Interviewer: The target is the peptidase S26 domain-containing protein from Acidithiobacillus thiooxidans. What are the two starting sequences?

Designer: Here they are.

Target: MRKLTWRGSALLIGGLALGGIGLAHLPFRPIFNITPSEPYGLYDVTLFHQAAPPKLQLGEMVLFHYIAPQWAIGRYDPTGSQFLKRVGAVPGEFLFTRKLQQWVCPADTFGKACRVLGRMMLRDPKGRPMHWPVWNGYRIPPGQYYMQSTLVPISYDSRYYGLISNYQLIGHLHPLLTFGH

Starting binder: MSKEFQEAYAEMMLKFVEFIIALRTSSDPEEISRKLEEFKDAFLNLVEVYKKANEGNPMAPYS

Predicted starting complex, target first:
Amino acid sequence: MRKLTWRGSALLIGGLALGGIGLAHLPFRPIFNITPSEPYGLYDVTLFHQAAPPKLQLGEMVLFHYIAPQWAIGRYDPTGSQFLKRVGAVPGEFLFTRKLQQWVCPADTFGKACRVLGRMMLRDPKGRPMHWPVWNGYRIPPGQYYMQSTLVPISYDSRYYGLISNYQLIGHLHPLLTFGH
Amino acid sequence: MSKEFQEAYAEMMLKFVEFIIALRTSSDPEEISRKLEEFKDAFLNLVEVYKKANEGNPMAPYS
């Protein structure tokens, strides 16, 4: 059995949430966030129903299974690690890559209505080349989402590993008790 | 995963459990508040230990 690194997960999954004597029949499913992408603290996860694909909204905080792109295999977190990010773009919107940034637009034309999703680094902190999807008016398909963090400029998110599909989604998160940075 | 991280995580989980027990069973708001502060302190210590443990994965804090 290969151990999964907890370091790349934005969350320590509450695998202990229901195992402790004092935790029996909690009315919520705790997730602990120990990374700066979102406020540190305790969150509740609402699991997605497998028979009814979710319809996520912009800004919604989501837990999902990361799939490492080929260029990142062995560099960061392994495939299957659980990541916490917010929805940055939704189905029907159009993705563009311009000026070392990923953008989202309401139409298939790049212009004033577009917003920045994130800026790419050419190299990671160890000097290794980063790679990213290049979009030119790509319409986000049903059941796929662009995930991001807006609190940290060097977020490892969909700007590098691309869209997240429904089958990767675990649940949406709600803050219960958060602490200041 | 370092031994220091495992110990800090276990301590945070212990304080979380104590806080939940206090929430469910105590009628003393000061006891509940004290357990909350203990949980907060253990949680923030875990954050600091996590930061130290991630020096080998430069993207981990931002994943």

Everything we discuss, structures and outcomes alike, is computed; no assay has measured any of it.

Interviewer: The first mutant carries two edits, L36V and A60N. What do those residues do beforehand?

Designer: L36, on the binder's second helix, packs against the target's L177. A60, in the short third helix, rests on the target's R7. The double mutant is expected to be a stronger binder, so it becomes the parent sequence. V36 keeps the L177 contact, while N60 leaves R7 and sits loosely near D77. The pose also shifts, and the binder's F19 now reaches L177. A polar amide plausibly suits the neighborhood of an acidic residue better than a methyl group does, but the two edits came together and can't be ranked.

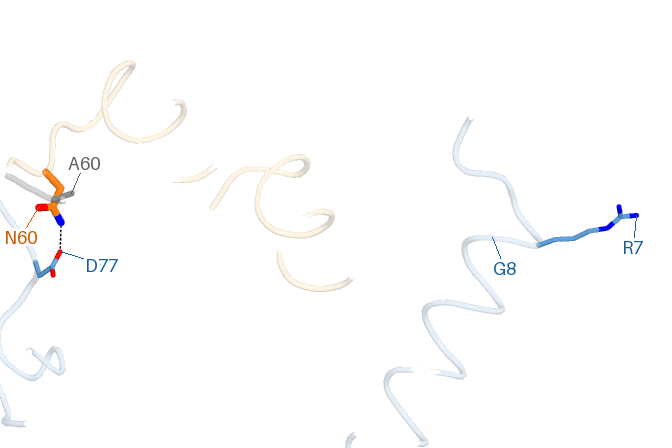
Close-up of A60N, with the old side chain gray, the new one orange and the target's R7, G8 and D77 blue. Dashes in these pictures mark polar contacts in a single prediction; some don't hold up in repeat predictions, and the text doesn't count them.

Interviewer: Next is F16L, on the first helix. What would leucine be replacing?

Designer: A ring that touches five target residues: L23, F28, P30, F32 and L42. Predicted affinity falls sharply with leucine, and the parent sequence stays. The model no longer settles on a trustworthy placement, so there are no new contacts to read. My inference is that leucine, smaller and not aromatic, fills this greasy pocket less well.

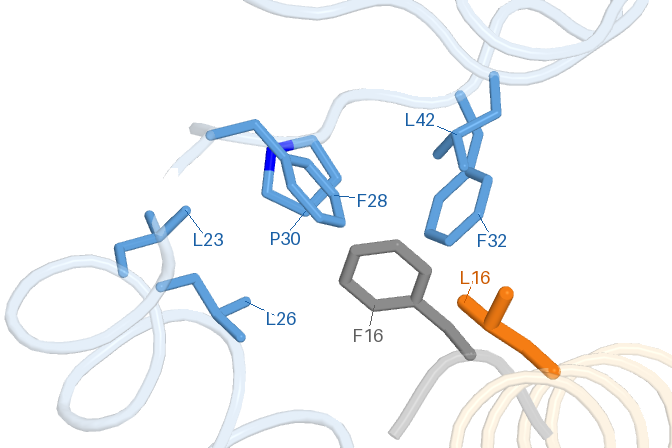
Close-up of F16L beside the target's L23, L26, F28, P30, F32 and L42.

Interviewer: Now R24K and V47F together. One keeps the charge, the other adds bulk.

Designer: R24, near the end of helix 1, hydrogen-bonds through its side chain to the backbone of the target's H25 and lies against L26. V47, on helix 2, packs on the target's I34 and Y40. This mutant comes out far behind in the prediction and is dropped. Its pose is unreliable too, so the contacts can't say which edit does the harm. Phenylalanine may be too large beside I34 and Y40, or lysine may be a poor stand-in for arginine.

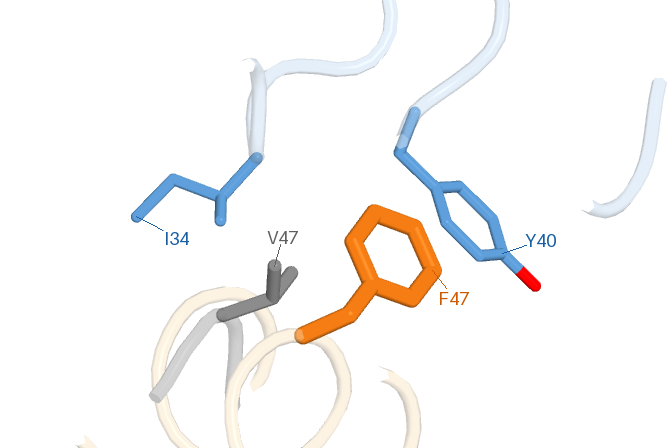
Close-up of V47F beside the target's I34 and Y40.

Interviewer: Back to position 16, with F16E. What does a charge do there?

Designer: The parent's F16 still sits among L23, F28, P30, F32 and L42 of the target, all nonpolar. With glutamate, the mutant is expected to be a much weaker binder, and the parent sequence is kept. Again no dependable pose emerges. The likely reason is that a negative charge is costly to bury among greasy side chains that offer it no partner.

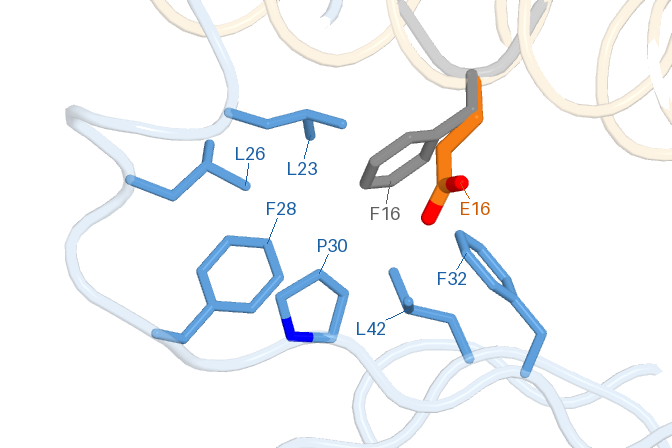
F16E laid onto the earlier design's pose, beside the target's L23, L26, F28, P30, F32 and L42.

Interviewer: And a pair of valines, M13V with F16V?

Designer: M13 is one turn before F16 and packs on the target's F32, which F16 also touches. Predicted affinity drops by a wide margin, so neither edit is carried forward, and the binding pose is lost from the model's confident range. Both valines are smaller than what they replace, which probably leaves the pocket underfilled. The pair alone can't divide the blame, though F16L has already shown that position 16 is sensitive by itself.

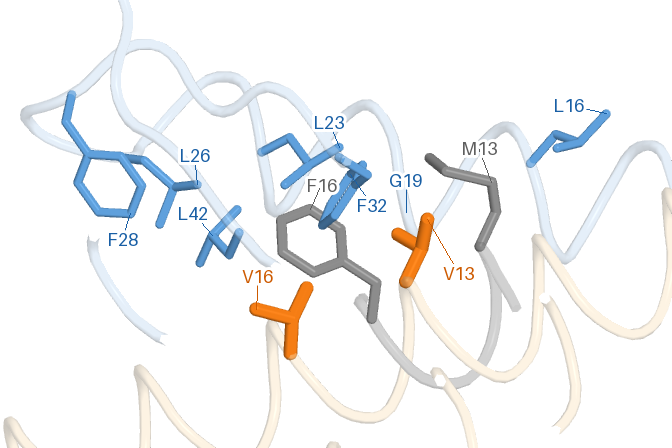
Close-up of M13V and F16V beside the target's L16, G19, L23, L26, F28, F32 and L42.

Interviewer: The next mutant moves to helix 2 and the C-terminal end: F43S and P61D.

Designer: F43 is well connected, touching the target's F32, N33, I34, Y40, G41 and F179. P61 has no lasting contact. The double mutant comes out behind in the prediction, and the parent sequence holds. S43 keeps only F179, and D61 hovers near I34, T35 and P36. The pose shifts, with the binder's N57 gaining hydrogen bonds to R128 and to the backbone of R75, but that doesn't make up the loss. Serine's small, polar side chain is a plausible cause, although D61 may contribute.

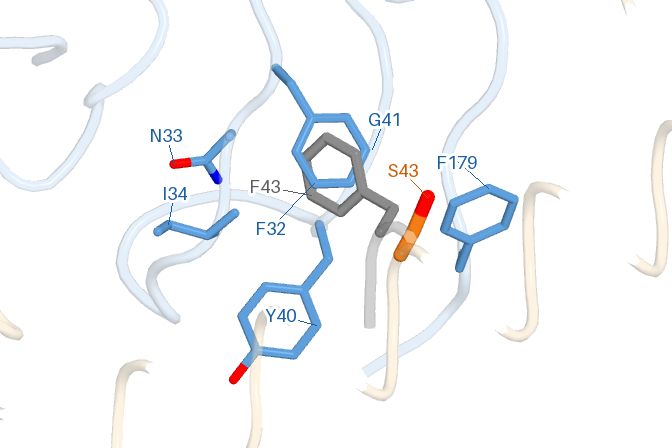
Close-up of F43S beside the target's F32, N33, I34, Y40, G41 and F179.

Interviewer: E7Y is a single edit on helix 1. Does E7 do anything at the interface?

Designer: Very little; it only grazes the target's L4. Predicted affinity stays about level, so the edit isn't adopted. Y7 does pack on the target's R2 and L4, yet the extra contact brings no predicted gain. Perhaps contacts at this edge of the interface count for little.

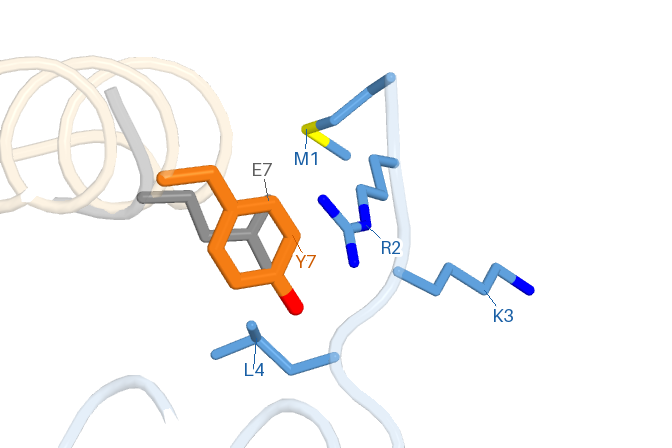
Close-up of E7Y beside the target's M1, R2, K3 and L4.

Interviewer: Position 43 returns with F43H, a ring that is also polar.

Designer: The parent's phenylalanine has the same six target neighbors as before. Histidine leaves the prediction essentially unchanged, and F43 remains. H43 still packs on F32, I34, G41 and F179, and its side chain hydrogen-bonds to the backbone of G41. That new bond may offset the contacts lost with N33 and Y40.

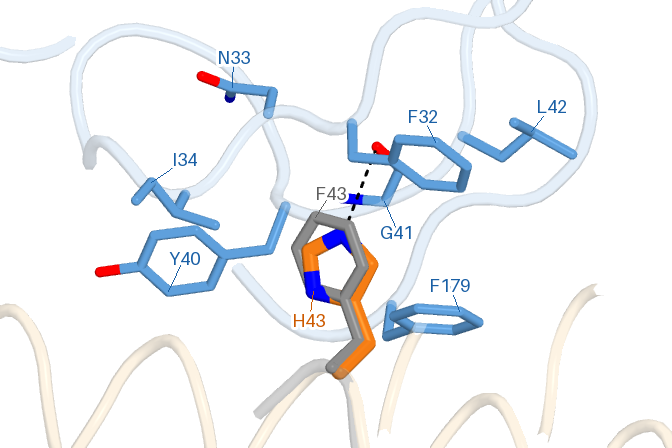
Close-up of F43H beside the target's F32, N33, I34, Y40, G41, L42 and F179.

Interviewer: Then L46D and Y62W, one on helix 2 and one near the C-terminus.

Designer: L46 packs on the target's I34, and Y62 on S155 and Y156. Together the edits are expected to make a weaker binder, so the parent sequence stands. D46 is left with only a faint brush against I34, and W62 swings away to lie loosely near F83. Aspartate's charge is a poor match for a greasy isoleucine, which may explain part of the drop. The tryptophan's share can't be separated.

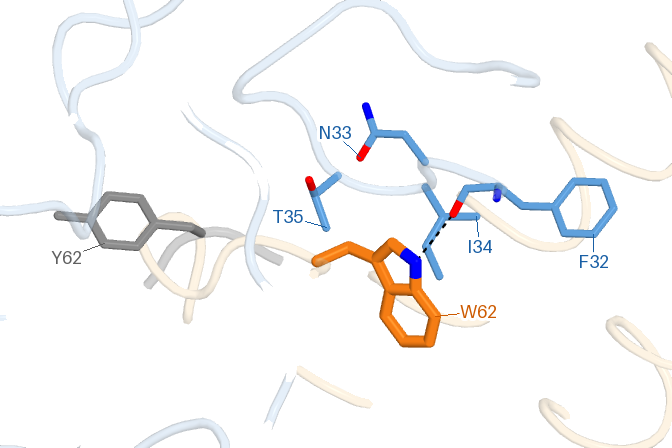
Y62W, with the old binder laid onto the new pose, near the target's F32, N33, I34 and T35.

Interviewer: Y50R and P61N come next. The first swaps an aromatic ring for a positive charge.

Designer: Y50, late in helix 2, packs on the target's I34, while P61 still has no steady partner. This mutant comes out ahead in the prediction and becomes the parent sequence. R50 stays on I34, and N61 lightly meets T35 and P36. Elsewhere, N57 gains hydrogen bonds to R128 and to the backbone of R75, and P58 packs on K126. Those added polar contacts may help, but neither edit can claim the gain alone.

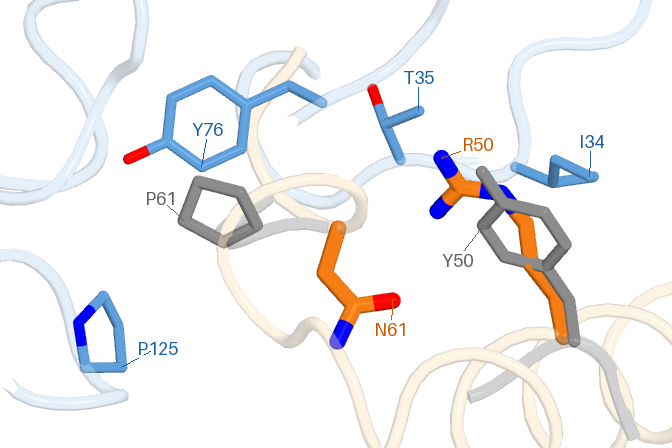
Close-up of Y50R and P61N beside the target's I34, T35, Y76 and P125.

Interviewer: With that new parent, M13V is tried again, now beside F16L.

Designer: M13 still packs on the target's F32, and F16 on L23, F28, P30, F32 and L42. Predicted affinity falls, though less drastically than with F16L alone on the earlier parent, and the pair is rejected. This time there is a pose to inspect: L16 keeps only F32 and L42, and V13 moves onto G19. Lost bulk in the pocket is again the likeliest reading.

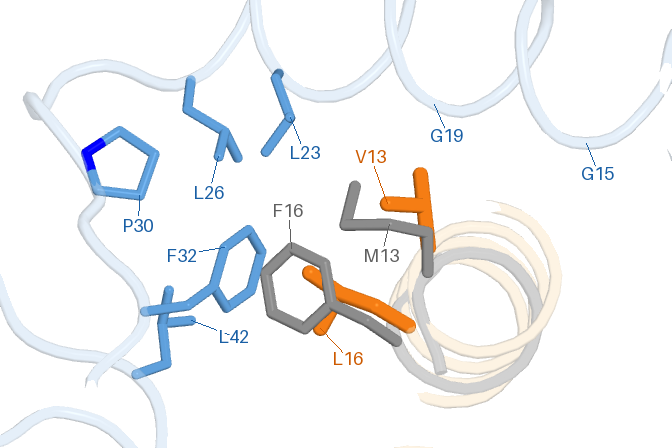
Close-up of M13V and F16L beside the target's G15, G19, L23, L26, P30, F32 and L42.

Interviewer: R50L tests the recently introduced arginine. What is at stake?

Designer: R50 packs on the target's I34, something leucine could also do. Even so, the mutant is expected to be a weaker binder, and R50 is retained. L50 does keep I34, but the binder's F5 and L46 both lose their contacts with that residue. Arginine's longer, charged side chain may suit this partly polar edge better. That favors arginine over leucine; it doesn't show that arginine beats the original tyrosine.

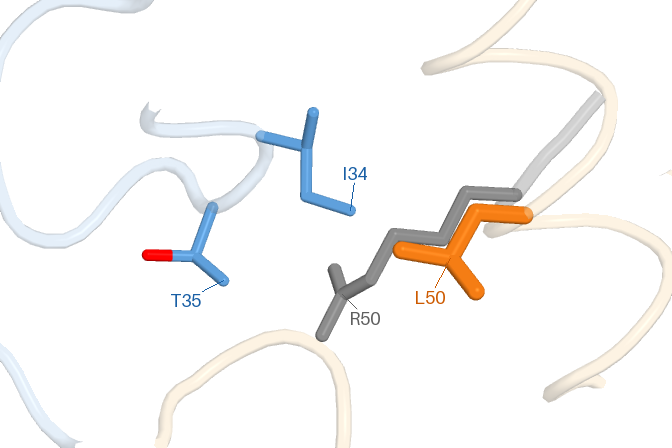
Close-up of R50L beside the target's I34 and T35.

Interviewer: F19Y adds just a hydroxyl.

Designer: F19, on helix 1, packs on the target's L177. The prediction barely distinguishes the mutant from its parent, so phenylalanine stays. Y19 makes the same contact, which fits the flat result: the ring is preserved, and the hydroxyl finds no partner.

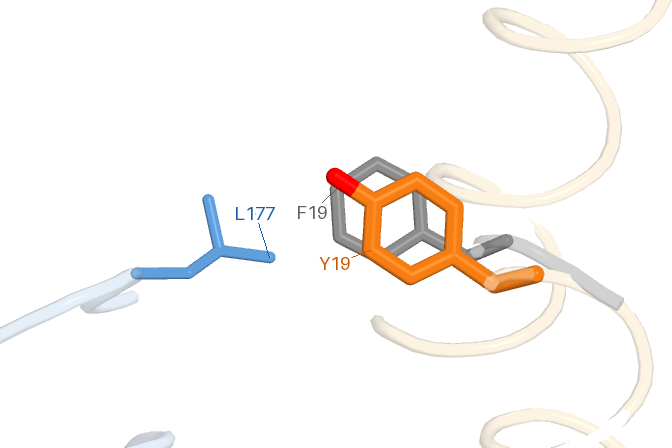
Close-up of F19Y beside the target's L177.

Interviewer: V49A trims a side chain on helix 2. Is it near the target?

Designer: No, V49 has no steady contact with it. Predicted affinity nevertheless rises, and A49 enters the parent sequence. Alanine touches nothing on the target either, and no other contact changes, so the interface offers no explanation.

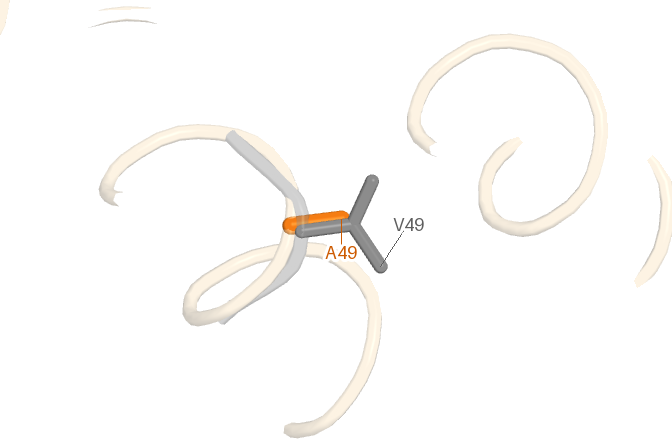
Close-up of V49A, where no target residue lies close enough to be drawn.

Interviewer: V47P puts a proline into that same helix.

Designer: V47 packs on the target's I34 and Y40. The edit makes no real difference in the prediction, and valine is kept. P47 holds both contacts, and the binder's L44 picks up Y40 and F179. Proline usually fits badly inside a helix, so I would treat this tolerance with caution.

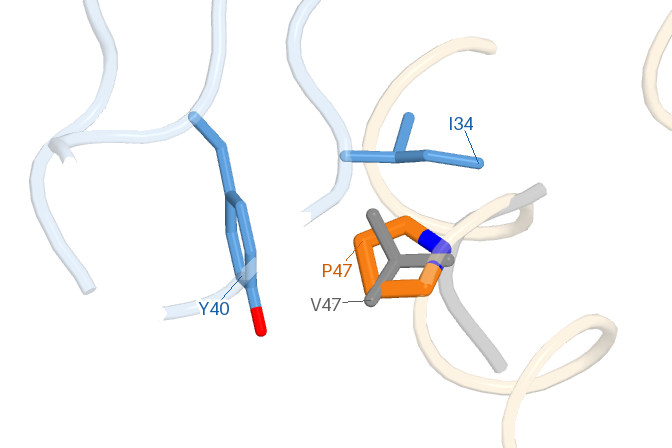
Close-up of V47P beside the target's I34 and Y40.

Interviewer: Position 43 once more, with F43V. Serine came out behind in company, and histidine came out level.

Designer: F43 still touches F32, N33, I34, Y40, G41 and F179 on the target. Valine is expected to make a stronger binder, and it replaces phenylalanine in the parent sequence. That is surprising, since V43 itself keeps only F179. Around it, the binder's F39 gains L42 and R50 gains T35. A smaller nonpolar side chain may let its neighbors settle better, but the contacts don't prove it.

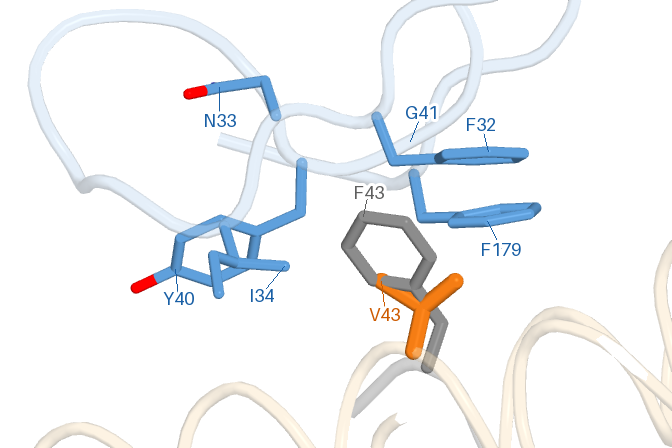
Close-up of F43V beside the target's F32, N33, I34, Y40, G41 and F179.

Interviewer: And Q6E, near the start of helix 1?

Designer: Q6 has no steady target contact. Predicted affinity holds steady, so glutamine remains. E6 finds no lasting partner either, and R50 loses its touch on T35. With so little contact at position 6, a near-neutral result is unsurprising.

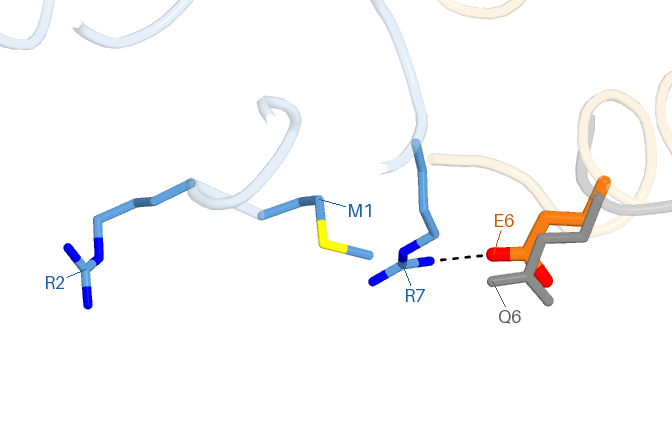
Close-up of Q6E near the target's M1, R2 and R7.

Interviewer: Which design stands at the end?

Designer: The parent sequence carrying L36V, A60N, Y50R, P61N, V49A and F43V. It is predicted to bind far more strongly than the starting design.

Final binder: MSKEFQEAYAEMMLKFVEFIIALRTSSDPEEISRKVEEFKDAVLNLVEARKKANEGNPMNNYS

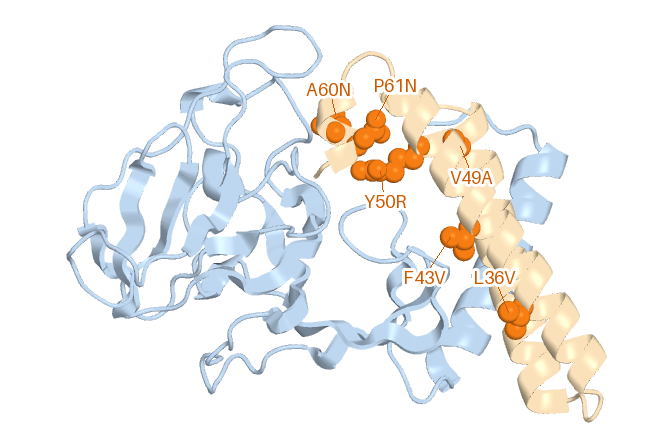
The whole final complex, with the target pale blue, the binder pale orange and the side chains that differ from the start shown as orange spheres.

Interviewer: So what does this target want from a binder?

Designer: Above all, the predictions favor a large aromatic side chain at position 16, set among the target's L23, L26, F28, P30, F32 and L42. Leucine and glutamate each fail there alone, and valine fails in company. M13 supports it on F32, though its own weight was never isolated.

Along helix 2, nonpolar side chains suit I34, Y40, L177 and F179. Avoid a charge at 46, with the caveat that L46D was tested only alongside Y62W. Position 43 favors valine, accepts histidine and probably dislikes serine. At 50, arginine is preferred to leucine.

Toward the C-terminus, the target turns polar. In the final model, N57 hydrogen-bonds to R128 and the backbone of R75, while N60 and S63 hydrogen-bond to D77. Polar side chains look right there, though that rests mostly on contacts, not isolated edits. M59 and Y62 add packing nearby, and Y62's backbone also bonds to K85 and Y156.

Finally, don't count contacts alone. E7Y gains some without a predicted benefit, while V49A improves the prediction without touching the target at all.